Swaps in a minibinder against a plant UDP-3-O-acyl-N-acetylglucosamine deacetylase

The starting design is a 75-residue minibinder that lays several of its strands against UDP-3-O-acyl-N-acetylglucosamine deacetylase from land plants (Embryophyta). None of these binders has been made or assayed, so every structure and every effect on binding is a prediction.

Target sequence: MSTSVPWLPSTMASCGHLSLMRAARIGLPFQLLSSELLPCEVRNTRGKFCRRSSAPFTAHTQVAEELTSDVRRVETEKPQLTVAKSLVKSGVGLHSGVWAEVKILPAAAGEGRYFVVRDTHGDERSDRIPAALSYVRDTTLSTWLGGPTKKGVGTVEHLLSALEGLGVDNCRIELTGGNEVPLLDGSALQWVEAIEDAGLSIALDKQGTSQSRKVLVINEPITVCHGDSFVAAFPAASSRLTYGIDFPQVPAIGRQWFTWSADDIGAYKSEVAPARTFGIFEQIKQLQAVGLIKGGTLENALVCSMETGWVNPPLRFSDEPCRHKLLDLLGDLALCAYNGHPGLPVAHIVAYKASHALHIKFGEALQQRGT

Starting binder: MQEPIDKTVKLKDENGNIYSAKLLLQFPDDGEEAYFITLEDEDGDLVDDGVLRLIDENTVEVEAVNGIIEFEIEE

Predicted complex (target, then binder):
């Protein structure tokens, strides 16, 4: 693995000239090999400027739609769904260690997914917190929703991953006892099993009418980055997620890549949902010292030592860490949902060495291009 | 300014099978230039996604979901 940066002129001059000759010989564009690649920024890969102040002031159909149409919602001719009956799961939150009960209830078409943190008396007097980008508060170690003046709800990504992965467009999610979604076994599998047991049904609006599910589509590539980490999306005919991780300091994890296609029936449950969250043993002590991961155990998270490998084998998959990062990406992308329309775009989305923060930054880039 | 890539390169494996690598993004990976690609077979079917790196004048390495594979660039 190279420790060189592409900006080292003396080394690059020697190899760079040879690389330029190789690129010319094999037909690769000069820019591909001579590029001193910057840490990425949000950009239009077809050379079109598509943001900031380029949108017209007026809402005229032709100009405004073209400038804001890089990301659109398109009819699928499939109805929005909800859970057919309520379901309940309970347990402790990863960070707080506090017990909470989660009840998931049917919701009307168009309501989308939203949280309600109830008091200990079971009163209905609490604020709704939509599972949406505008309600994201913190992304440091988990995804938290809510504003400074409202009750928040935390560690939502695994549940949202299951809801998005199984196509639950509308539901009410009530928390009692605490405001952190229980970690369960550290994966989405128990959520998937509970949702399947409850079943799905067509969601009806307040007039008793079904609503069509609209999906996000993109017309041009979109990339967000932080250093060498990125999330990029490319137009495609179906939804496909590819995730890459690289932990050279943790040999038992190493470098892994994994791809999931939404068209593969049952693949979310069989290939993604069982993947458990993981932590690095040497870092856990530091996090616990500052009051984080109080609910983390060897029963709800994989723990890997930089020196000795997995503390609590076996893994469910050899690439379980990578699959879990993809699970988290889907859960964070679920926050792009709007009015019962799913968050996952019809696109090939590639994440490399990303984070909750970078996932959300990508979701925000999608939203900017759609408004 | 760096532009996104819309370029296809023909690749040949050890067994002589021909693939099309569609180059989608150039990015730095540990100080080396790398390219995210999709790999299609001769019928146009998606075989894999991966990261392409130049090894020498005529040889590339593709790190894919199913492992690392070397290809020769096909004229």
């Amino acid at each position: 693995m190279s420790t060189s940066v592409p900006w080292l002129p003396s080394t690059m001059a020697s190899c760079g000239h040879l690389s330029l000759m190789r690129a010319a010989r094999i037909g690769l564009p000069f820019q591909l090999l001579s590029s001193e690649l910057l840490p990425c920024e949000v950009r239009n890969t077809r050379g079109k400027f598509c943001r900031r102040s380029s949108a017209p002031f007026t809402a005229h159909t032709q100009v405004a739609e073209e400038l804001t149409s890089d990301v659109r919602r398109v009819e699928t001719e499939k109805p929005q769904l909800t859970v057919a009956k309520s379901l309940v799961k309970s347990g402790v939150g990863l960070h707080s260690g506090v017990w909470a009960e989660v009840k998931i209830l049917p919701a009307a078409a168009g309501e989308g997914r939203y949280f309600v943190v109830r008091d200990t008396h079971g009163d209905e007097r609490s604020d709704r917190i939509p599972a949406a980008l505008s309600y994201v508060r913190d992304t440091t170690l988990s995804t938290w929703l809510g504003g400074p003046t409202k009750k928040g709800v935390g560690t939502v990504e695994h549940l949202l991953s299951a809801l998005e992965g199984l196509g639950v467009d509308n539901c009410r999610i009530e928390l009692t006892g605490g405001n952190e979604v229980p970690l369960l076994d550290g994966s989405a599998l128990q959520w998937v099993e509970a949702i399947e047991d409850a079943g799905l049904s067509i969601a009806l609006d307040k007039q008793g009418t079904s609503q069509s599910r609209k999906v996000l589509v993109i017309n041009e590539p979109i990339t967000v980055c932080h250093g060498d980490s990125f999330v990029a999306a490319f137009p495609a005919a179906s939804s496909r997620l590819t995730y890459g991780i690289d932990f050279p300091q943790v040999p038992a994890i190493g470098r892994q890549w994994f791809t999931w296609s939404a068209d593969d029936i049952g693949a979310y449950k069989s290939e993604v949902a069982p993947a458990r969250t993981f932590g690095i043993f040497e870092q856990i002590k530091q996090l616990q010292a500052v009051g984080l991961i109080k609910g983390g155990t060897l029963e709800n998270a994989l723990v890997c030592s930089m020196e000795t490998g997995w503390v609590n084998p076996p893994l469910r998959f050899s690439d379980e860490p990578c699959r879990h990062k993809l699970l988290d990406l889907l859960g964070d992308l679920a926050l792009c949902a709007y009015n019962g329309h799913p968050g996952l775009p019809v696109a090939h989305i590639v994440a490399y060495k990303a984070s909750h923060a970078l996932h959300i930054k990508f979701g925000e880039a999608l939203q900017q291009r759609g408004t | 300014m760096q532009e996104p890539i819309d370029k296809t390169v023909k690749l040949k494996d050890e067994n002589g099978n021909i693939y099309s690598a569609k180059l989608l993004l150039q990015f730095p990976d540990d100080g080396e230039e790398a390219y995210f690609i999709t790999l299609e077979d001769e019928d146009g079917d998606l075989v894999d996604d991966g990261v392409l790196r130049l090894i020498d004048e005529n040889t590339v390495e593709v790190e894919a979901v199913n492992g690392i594979i070397e290809f020769e660039i096909e004229e």

On binder strand 3, Leu24, Leu25 and Phe27 cover a patch formed by the target's Phe230, Phe234 and Tyr352. Binder Phe36, on strand 4, nestles among target Thr242, Trp257, His348 and Val350. Salt bridges join binder Asp49 to target Arg240, and binder Asp29, Asp30 and Glu63 to target Arg255. Another set of binder residues, including Ile5, Lys7, Glu57 and Ile73, meets the target stretch from Arg25 to Leu32. Each mutant is built on, and compared with, the best design so far, called the reference.

1. The swap p.Ile73Leu is predicted to be neutral. On binder strand 7, Ile73 rests against target Ile26, whereas leucine finds no lasting partner. The pose shifts, and binder Lys7, Asp30 and Glu57 lose their contacts with target Pro29, Arg255 and Arg25, respectively. These contacts appear dispensable, and the starting design remains the reference.

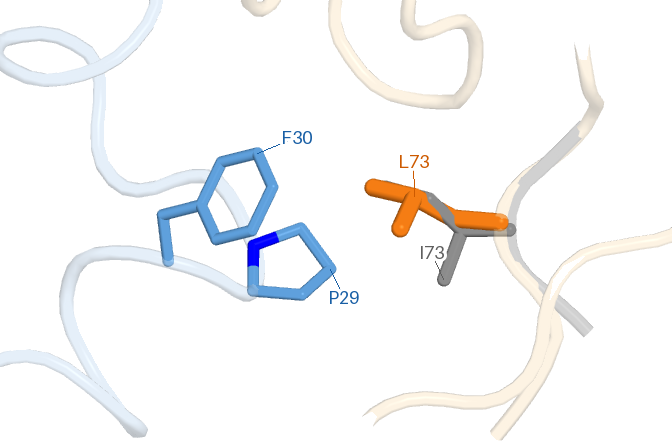
The p.Ile73Leu site near target Pro29 and Phe30, with the old binder laid onto the new pose; in close-ups the old side chain is gray, the new one orange and target residues blue. Here and below, any dashes link polar atoms that lie close in one sampled model; a bond that most other predictions lack is treated as absent in the text.

2. The pair p.Ile55Tyr/p.Glu63Trp is expected to hurt. In the reference, Ile55 on binder strand 5 only grazes target Arg22, while Glu63 on strand 6 lies against target Arg255 and Trp257 and forms a salt bridge with the arginine. The mutant cannot be placed reliably. Losing that charge pair is a plausible cause, but two bulky rings arrive together and neither can be singled out. Both are dropped.

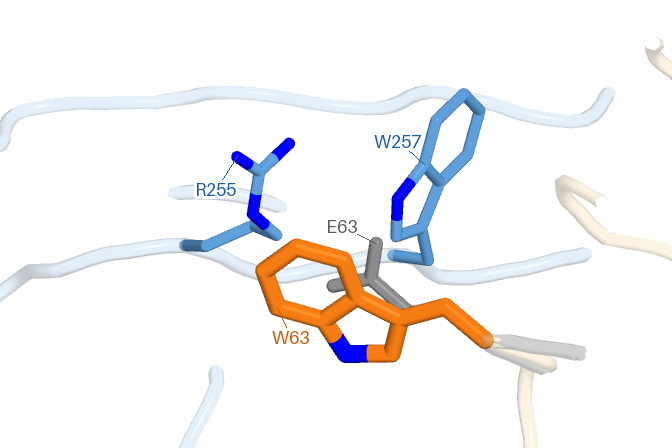
The p.Glu63Trp swap beside target Arg255 and Trp257, with the mutant laid onto the earlier pose.

3. With p.Glu57Lys, computed binding is about level. Glu57, in a binder loop, leans on target Arg25; lysine makes no persistent contact. As the pose shifts, binder Lys7 and Ile73 also leave target Pro29 and Ile26. Tolerance of a charge reversal suggests that this edge contributes little. The reference is unchanged.

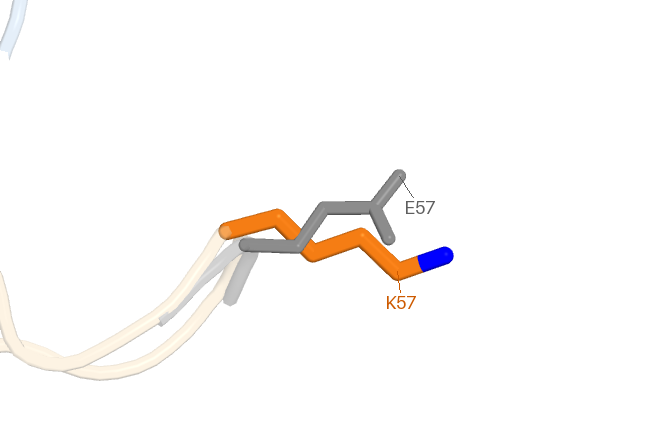
The p.Glu57Lys site, with the old binder laid onto the new pose and no target residue near enough to draw.

4. The swap p.Gly31Tyr is predicted to be strongly deleterious. Gly31 has no regular target contact, and the mutant has no dependable pose, so contacts do not explain the result. Glycine permits backbone angles that other residues resist, and this binder loop may need that freedom or lack room for a ring. Glycine stays.

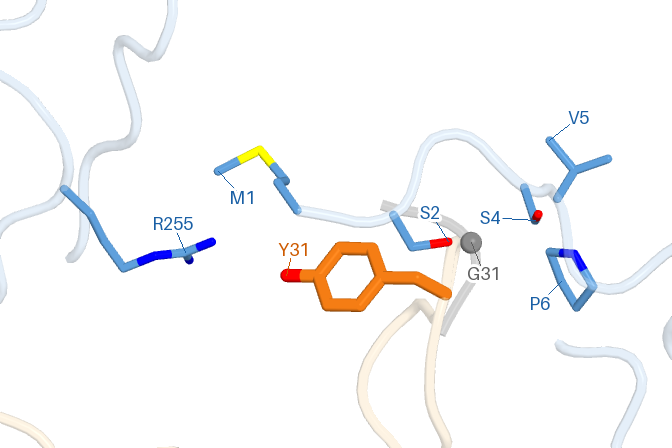
The p.Gly31Tyr mutant laid onto the earlier pose, near target Met1, Ser2, Ser4, Val5, Pro6 and Arg255.

5. Computed binding goes up with p.Gln2Met/p.Glu3Ile. Neither original residue on binder strand 1 holds onto the target. Met2 now reaches target Asp228 and Phe230, while Ile3 remains unengaged. The pose shifts, and binder Lys7 and Glu57 let go of target Pro29 and Arg25. A flexible, nonpolar methionine suits an aromatic surface and may extend the hydrophobic patch, although the two swaps are not tested separately. Both enter the reference.

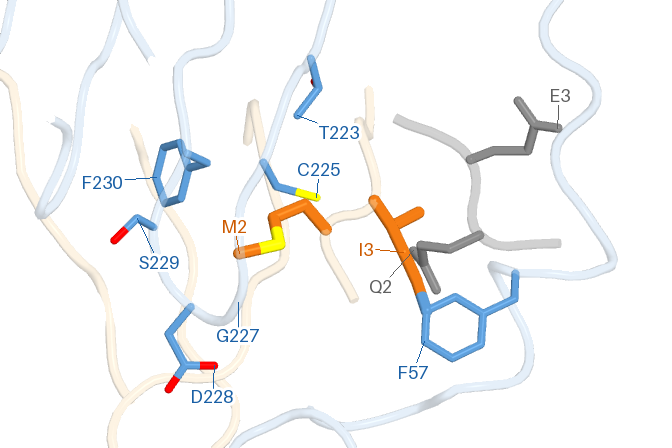
The p.Gln2Met/p.Glu3Ile swaps near target Thr223, Cys225, Asp228 and Phe230, with the old binder laid onto the new pose.

6. The swap p.Leu46Ile is predicted to be helpful. Both side chains sit against target Arg240 from a binder loop, and the pose shifts. The hydrocarbon stem of arginine is a reasonable partner for either isomer. Branching nearer the backbone might improve the fit or steady the loop, but the contacts reveal no clear cause. Ile46 is carried forward.

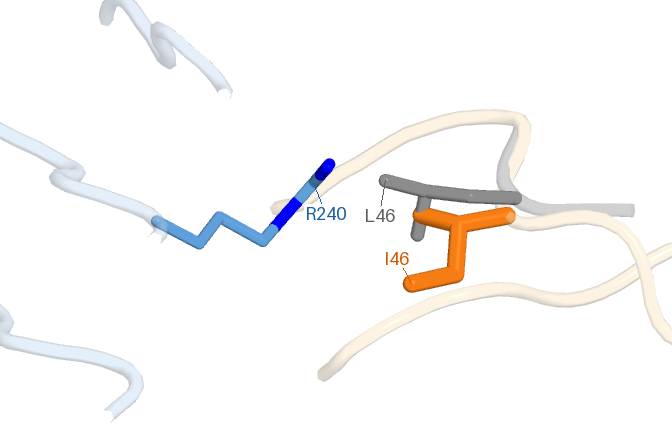
The p.Leu46Ile swap at target Arg240, with the old binder laid onto the new pose.

7. The swap p.Ile5Val is predicted to be harmless, with no gain either. Binder loop residue Ile5 touches target Leu32 in the starting design but has no stable partner in the current reference, and neither does valine. Although the mutant adopts a different pose, there is apparently little to lose by trimming this side chain. Ile5 is retained.

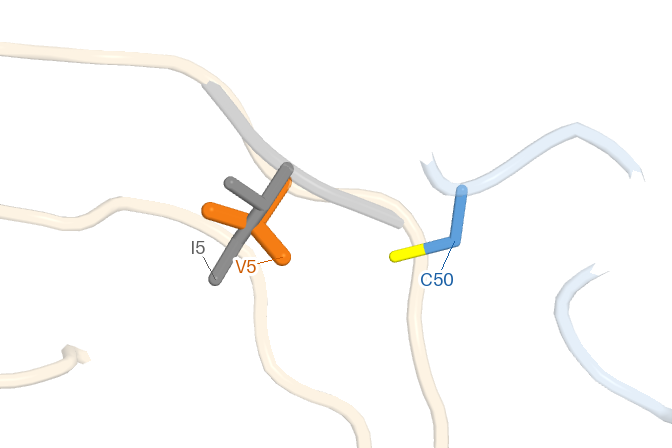
The p.Ile5Val site near target Cys50, with the old binder laid onto the new pose.

8. The swap p.Val51Ala is computed to be favorable. Alanine on binder strand 5 keeps valine's contact with target Trp257, and the pose adjusts around it. Binder Glu63 trades its packing against Trp257 for a backbone hydrogen bond to that residue. Binder Phe36 reaches target Phe234, and binder Asp29 gains a salt bridge with target Lys353. The smaller side chain probably lets the binder settle more closely around the tryptophan. This mutant becomes the reference.

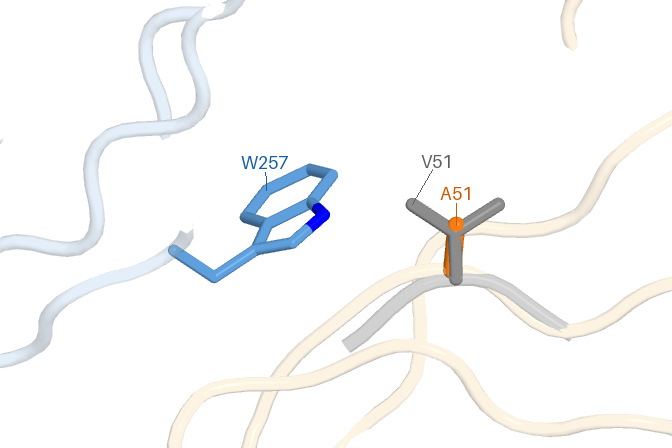
The p.Val51Ala swap at target Trp257, with the old binder laid onto the new pose.

9. Computed binding goes down sharply with p.Glu33Ile. Glu33, on binder strand 4, has no consistent target partner, and the mutant's placement is uncertain. No lost contact accounts for this. The charged side chain may instead support the binder's own structure or its overall charge balance with the target. The swap is discarded.

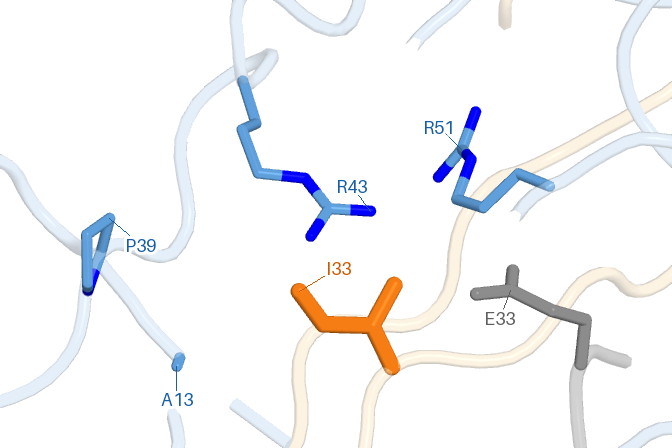
The p.Glu33Ile mutant laid onto the earlier pose, near target Ala13, Pro39, Arg43 and Arg51.

10. The pair p.Pro28Ile/p.Glu63Asp is predicted to be beneficial. Ile28, on binder strand 3, only brushes target Asp228, as proline does. Asp63 keeps the salt bridge to target Arg255 and the backbone hydrogen bond to Trp257, but no longer lies along the arginine. In the shifted pose, target Asp228 loses binder Met2, gains a backbone hydrogen bond with binder Asp30, and comes near the like charge of binder Asp29. Replacing proline may regularize the strand, or the shorter acid may fit better; the credit cannot be divided. Both swaps are kept.

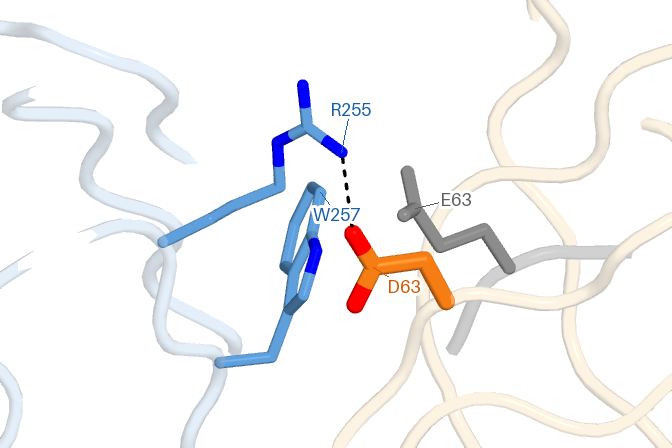
The p.Glu63Asp swap with target Arg255 and Trp257.

11. The pair p.Ile3Val/p.Phe27Glu is expected to hurt badly. Binder Ile3 has no settled contact, but Phe27 on strand 3 presses against target Phe230 and Tyr352. No trustworthy pose emerges for the mutant. Putting a carboxylate in place of a ring on this aromatic patch is the likelier cause, though the valine is not tested alone. Neither swap is kept.

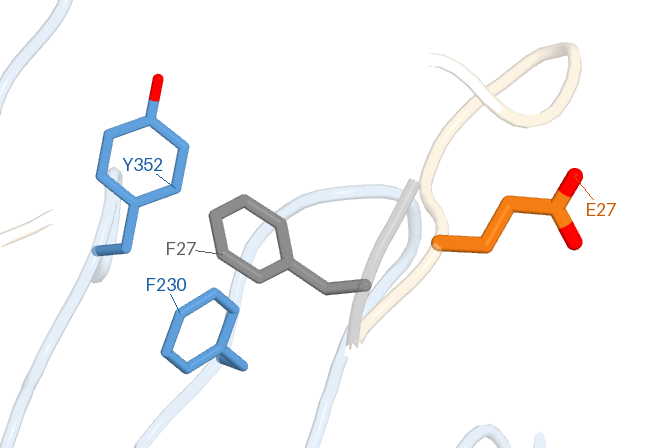
The p.Phe27Glu swap at target Phe230 and Tyr352, with the mutant laid onto the earlier pose.

12. Computed binding hardly changes with p.Ile5Leu/p.Ile28Val. In a shifted pose, binder Leu5 skims target Leu28, where Ile5 has no regular contact, and binder Val28 stays at the fringe of target Asp228, like Ile28. Both positions seem to accept similar aliphatic side chains, as might be expected of marginal contacts. The reference stands.

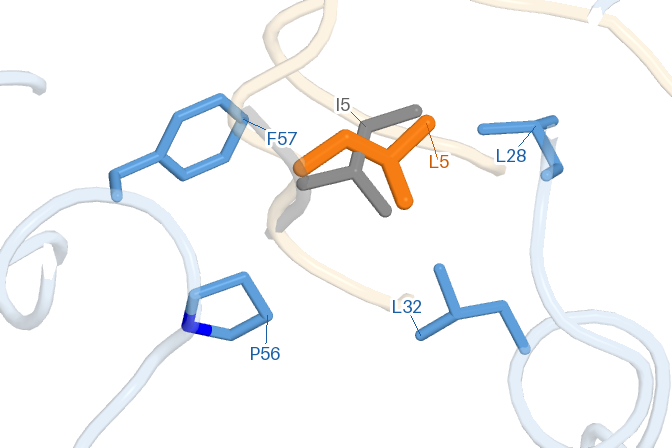
The p.Ile5Leu site near target Leu28, Leu32, Pro56 and Phe57, with the old binder laid onto the new pose.

13. The swap p.Asp63Trp is predicted to be harmful. Tryptophan on binder strand 6 preserves the backbone hydrogen bond to target Trp257 and lies against target Arg255, but cannot form the salt bridge. The pose shifts, separating binder Phe36 from target Phe234 and binder Asp49 from target Thr242. As mutant 2 also suggests, a large ring seems a poor substitute for an acid here, whether through lost charge or added bulk. Asp63 stays.

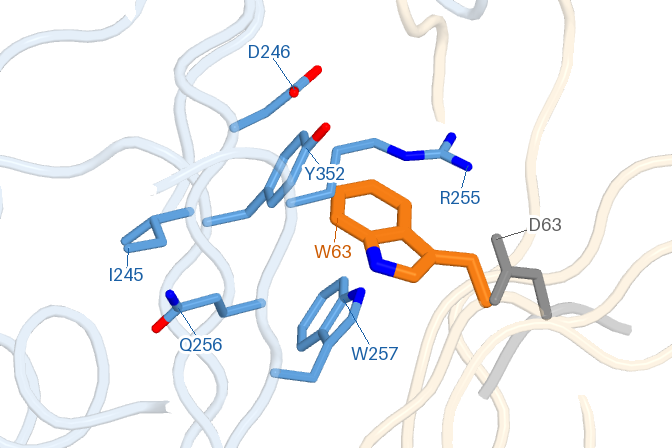
The p.Asp63Trp swap among target Asp246, Arg255, Gln256, Trp257 and Tyr352.

14. The swap p.Pro4Val is predicted to be neutral. Either residue on binder strand 1 rests on target Pro221, so a compact nonpolar side chain appears sufficient. The pose shifts and binder Met2 picks up target Cys40, with no net computed benefit. The reference keeps Pro4.

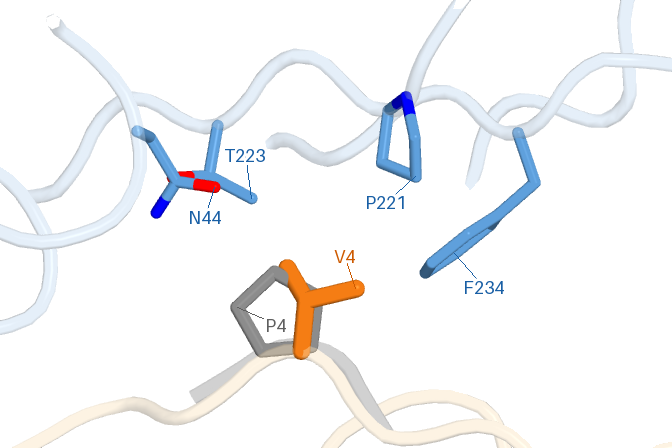
The p.Pro4Val swap near target Asn44, Pro221, Thr223 and Phe234, with the old binder laid onto the new pose.

15. The swap p.Ile28Asp is computed to be highly unfavorable. Ile28 makes only glancing contact with target Asp228, and the mutant cannot be positioned with any certainty. Proline, isoleucine and valine are all accommodated here, which points to charge as the problem. Another acid beside binder Asp29 and Asp30 probably repels target Asp228, and aspartate also tends to suit strands poorly. Ile28 remains.

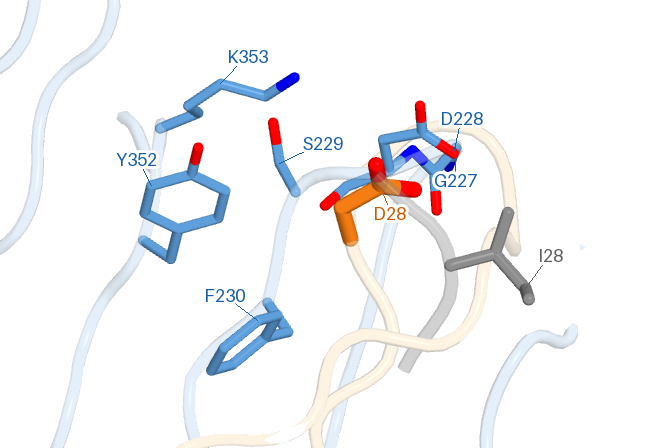
The p.Ile28Asp mutant laid onto the earlier pose, near target Asp228, Phe230, Tyr352 and Lys353.

16. The pair p.Leu24His/p.Gly50Lys is predicted to be severely deleterious. Leu24, on binder strand 3, covers target Phe234, while Gly50 on strand 5 just reaches target Trp257. The mutant yields no credible pose. Histidine may weaken a hydrophobic contact, and lysine may crowd the tryptophan or be repelled by nearby target arginines. Either could be responsible, and both are dropped.

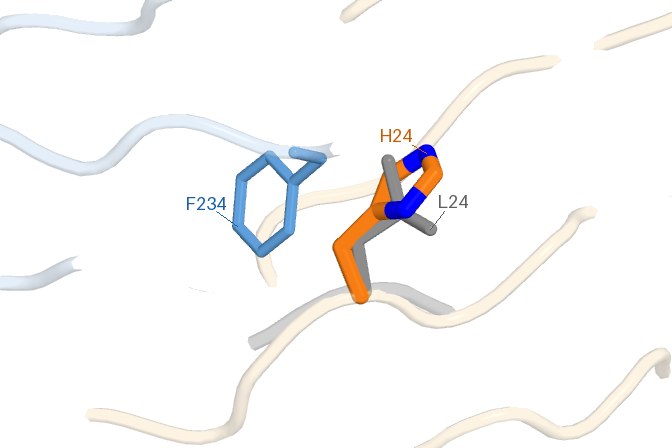
The p.Leu24His swap at target Phe234, with the mutant laid onto the earlier pose.

The best design overall is mutant 10, which carries p.Gln2Met/p.Glu3Ile/p.Pro28Ile/p.Leu46Ile/p.Val51Ala/p.Glu63Asp. It is predicted to bind far better than the starting design, and its interface is modelled with confidence.

Final binder: MMIPIDKTVKLKDENGNIYSAKLLLQFIDDGEEAYFITLEDEDGDIVDDGALRLIDENTVEVDAVNGIIEFEIEE

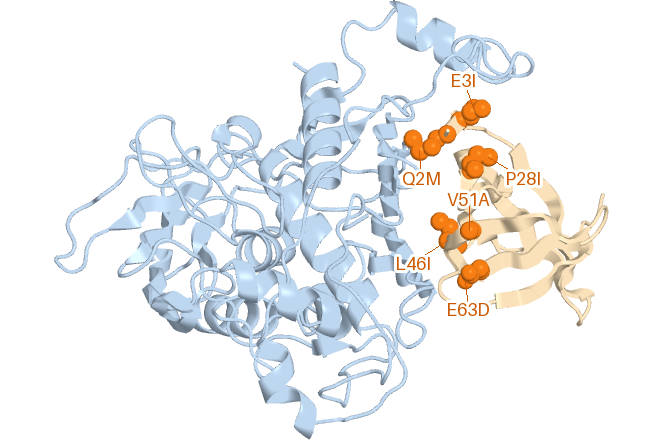
The whole final complex, with the target pale blue, the binder pale orange and side chains that differ from the start as orange spheres.

The predictions favor nonpolar cover for the target's exposed strands. Binder Leu24, Leu25 and Phe27 spread over target Phe230, Phe234 and Tyr352, with Met2 extending the patch to target Thr223 and Cys225. Binder Phe36 sits centrally among target Phe234, Thr242, Trp257, His348 and Val350, though it is never swapped. Alanine is preferred to valine at binder position 51, against target Trp257, and isoleucine to leucine at position 46, against target Arg240.

Around this core, the favored design matches acids to basic target residues: Asp63 to Arg255, Asp49 to Arg240 and Asp29 to Lys353. Of these binder positions only 63 is varied, and it does better with an acid than with tryptophan. The early contacts with the target stretch from Arg25 to Leu32 appear expendable.

The predictions argue against an acid at binder position 28, tyrosine in place of Gly31 and isoleucine in place of Glu33, even though these positions make little or no target contact. Less certainly, because the evidence comes from paired swaps, they also disfavor polar or charged replacements for binder Leu24 and Phe27 and a long, basic side chain in place of Gly50.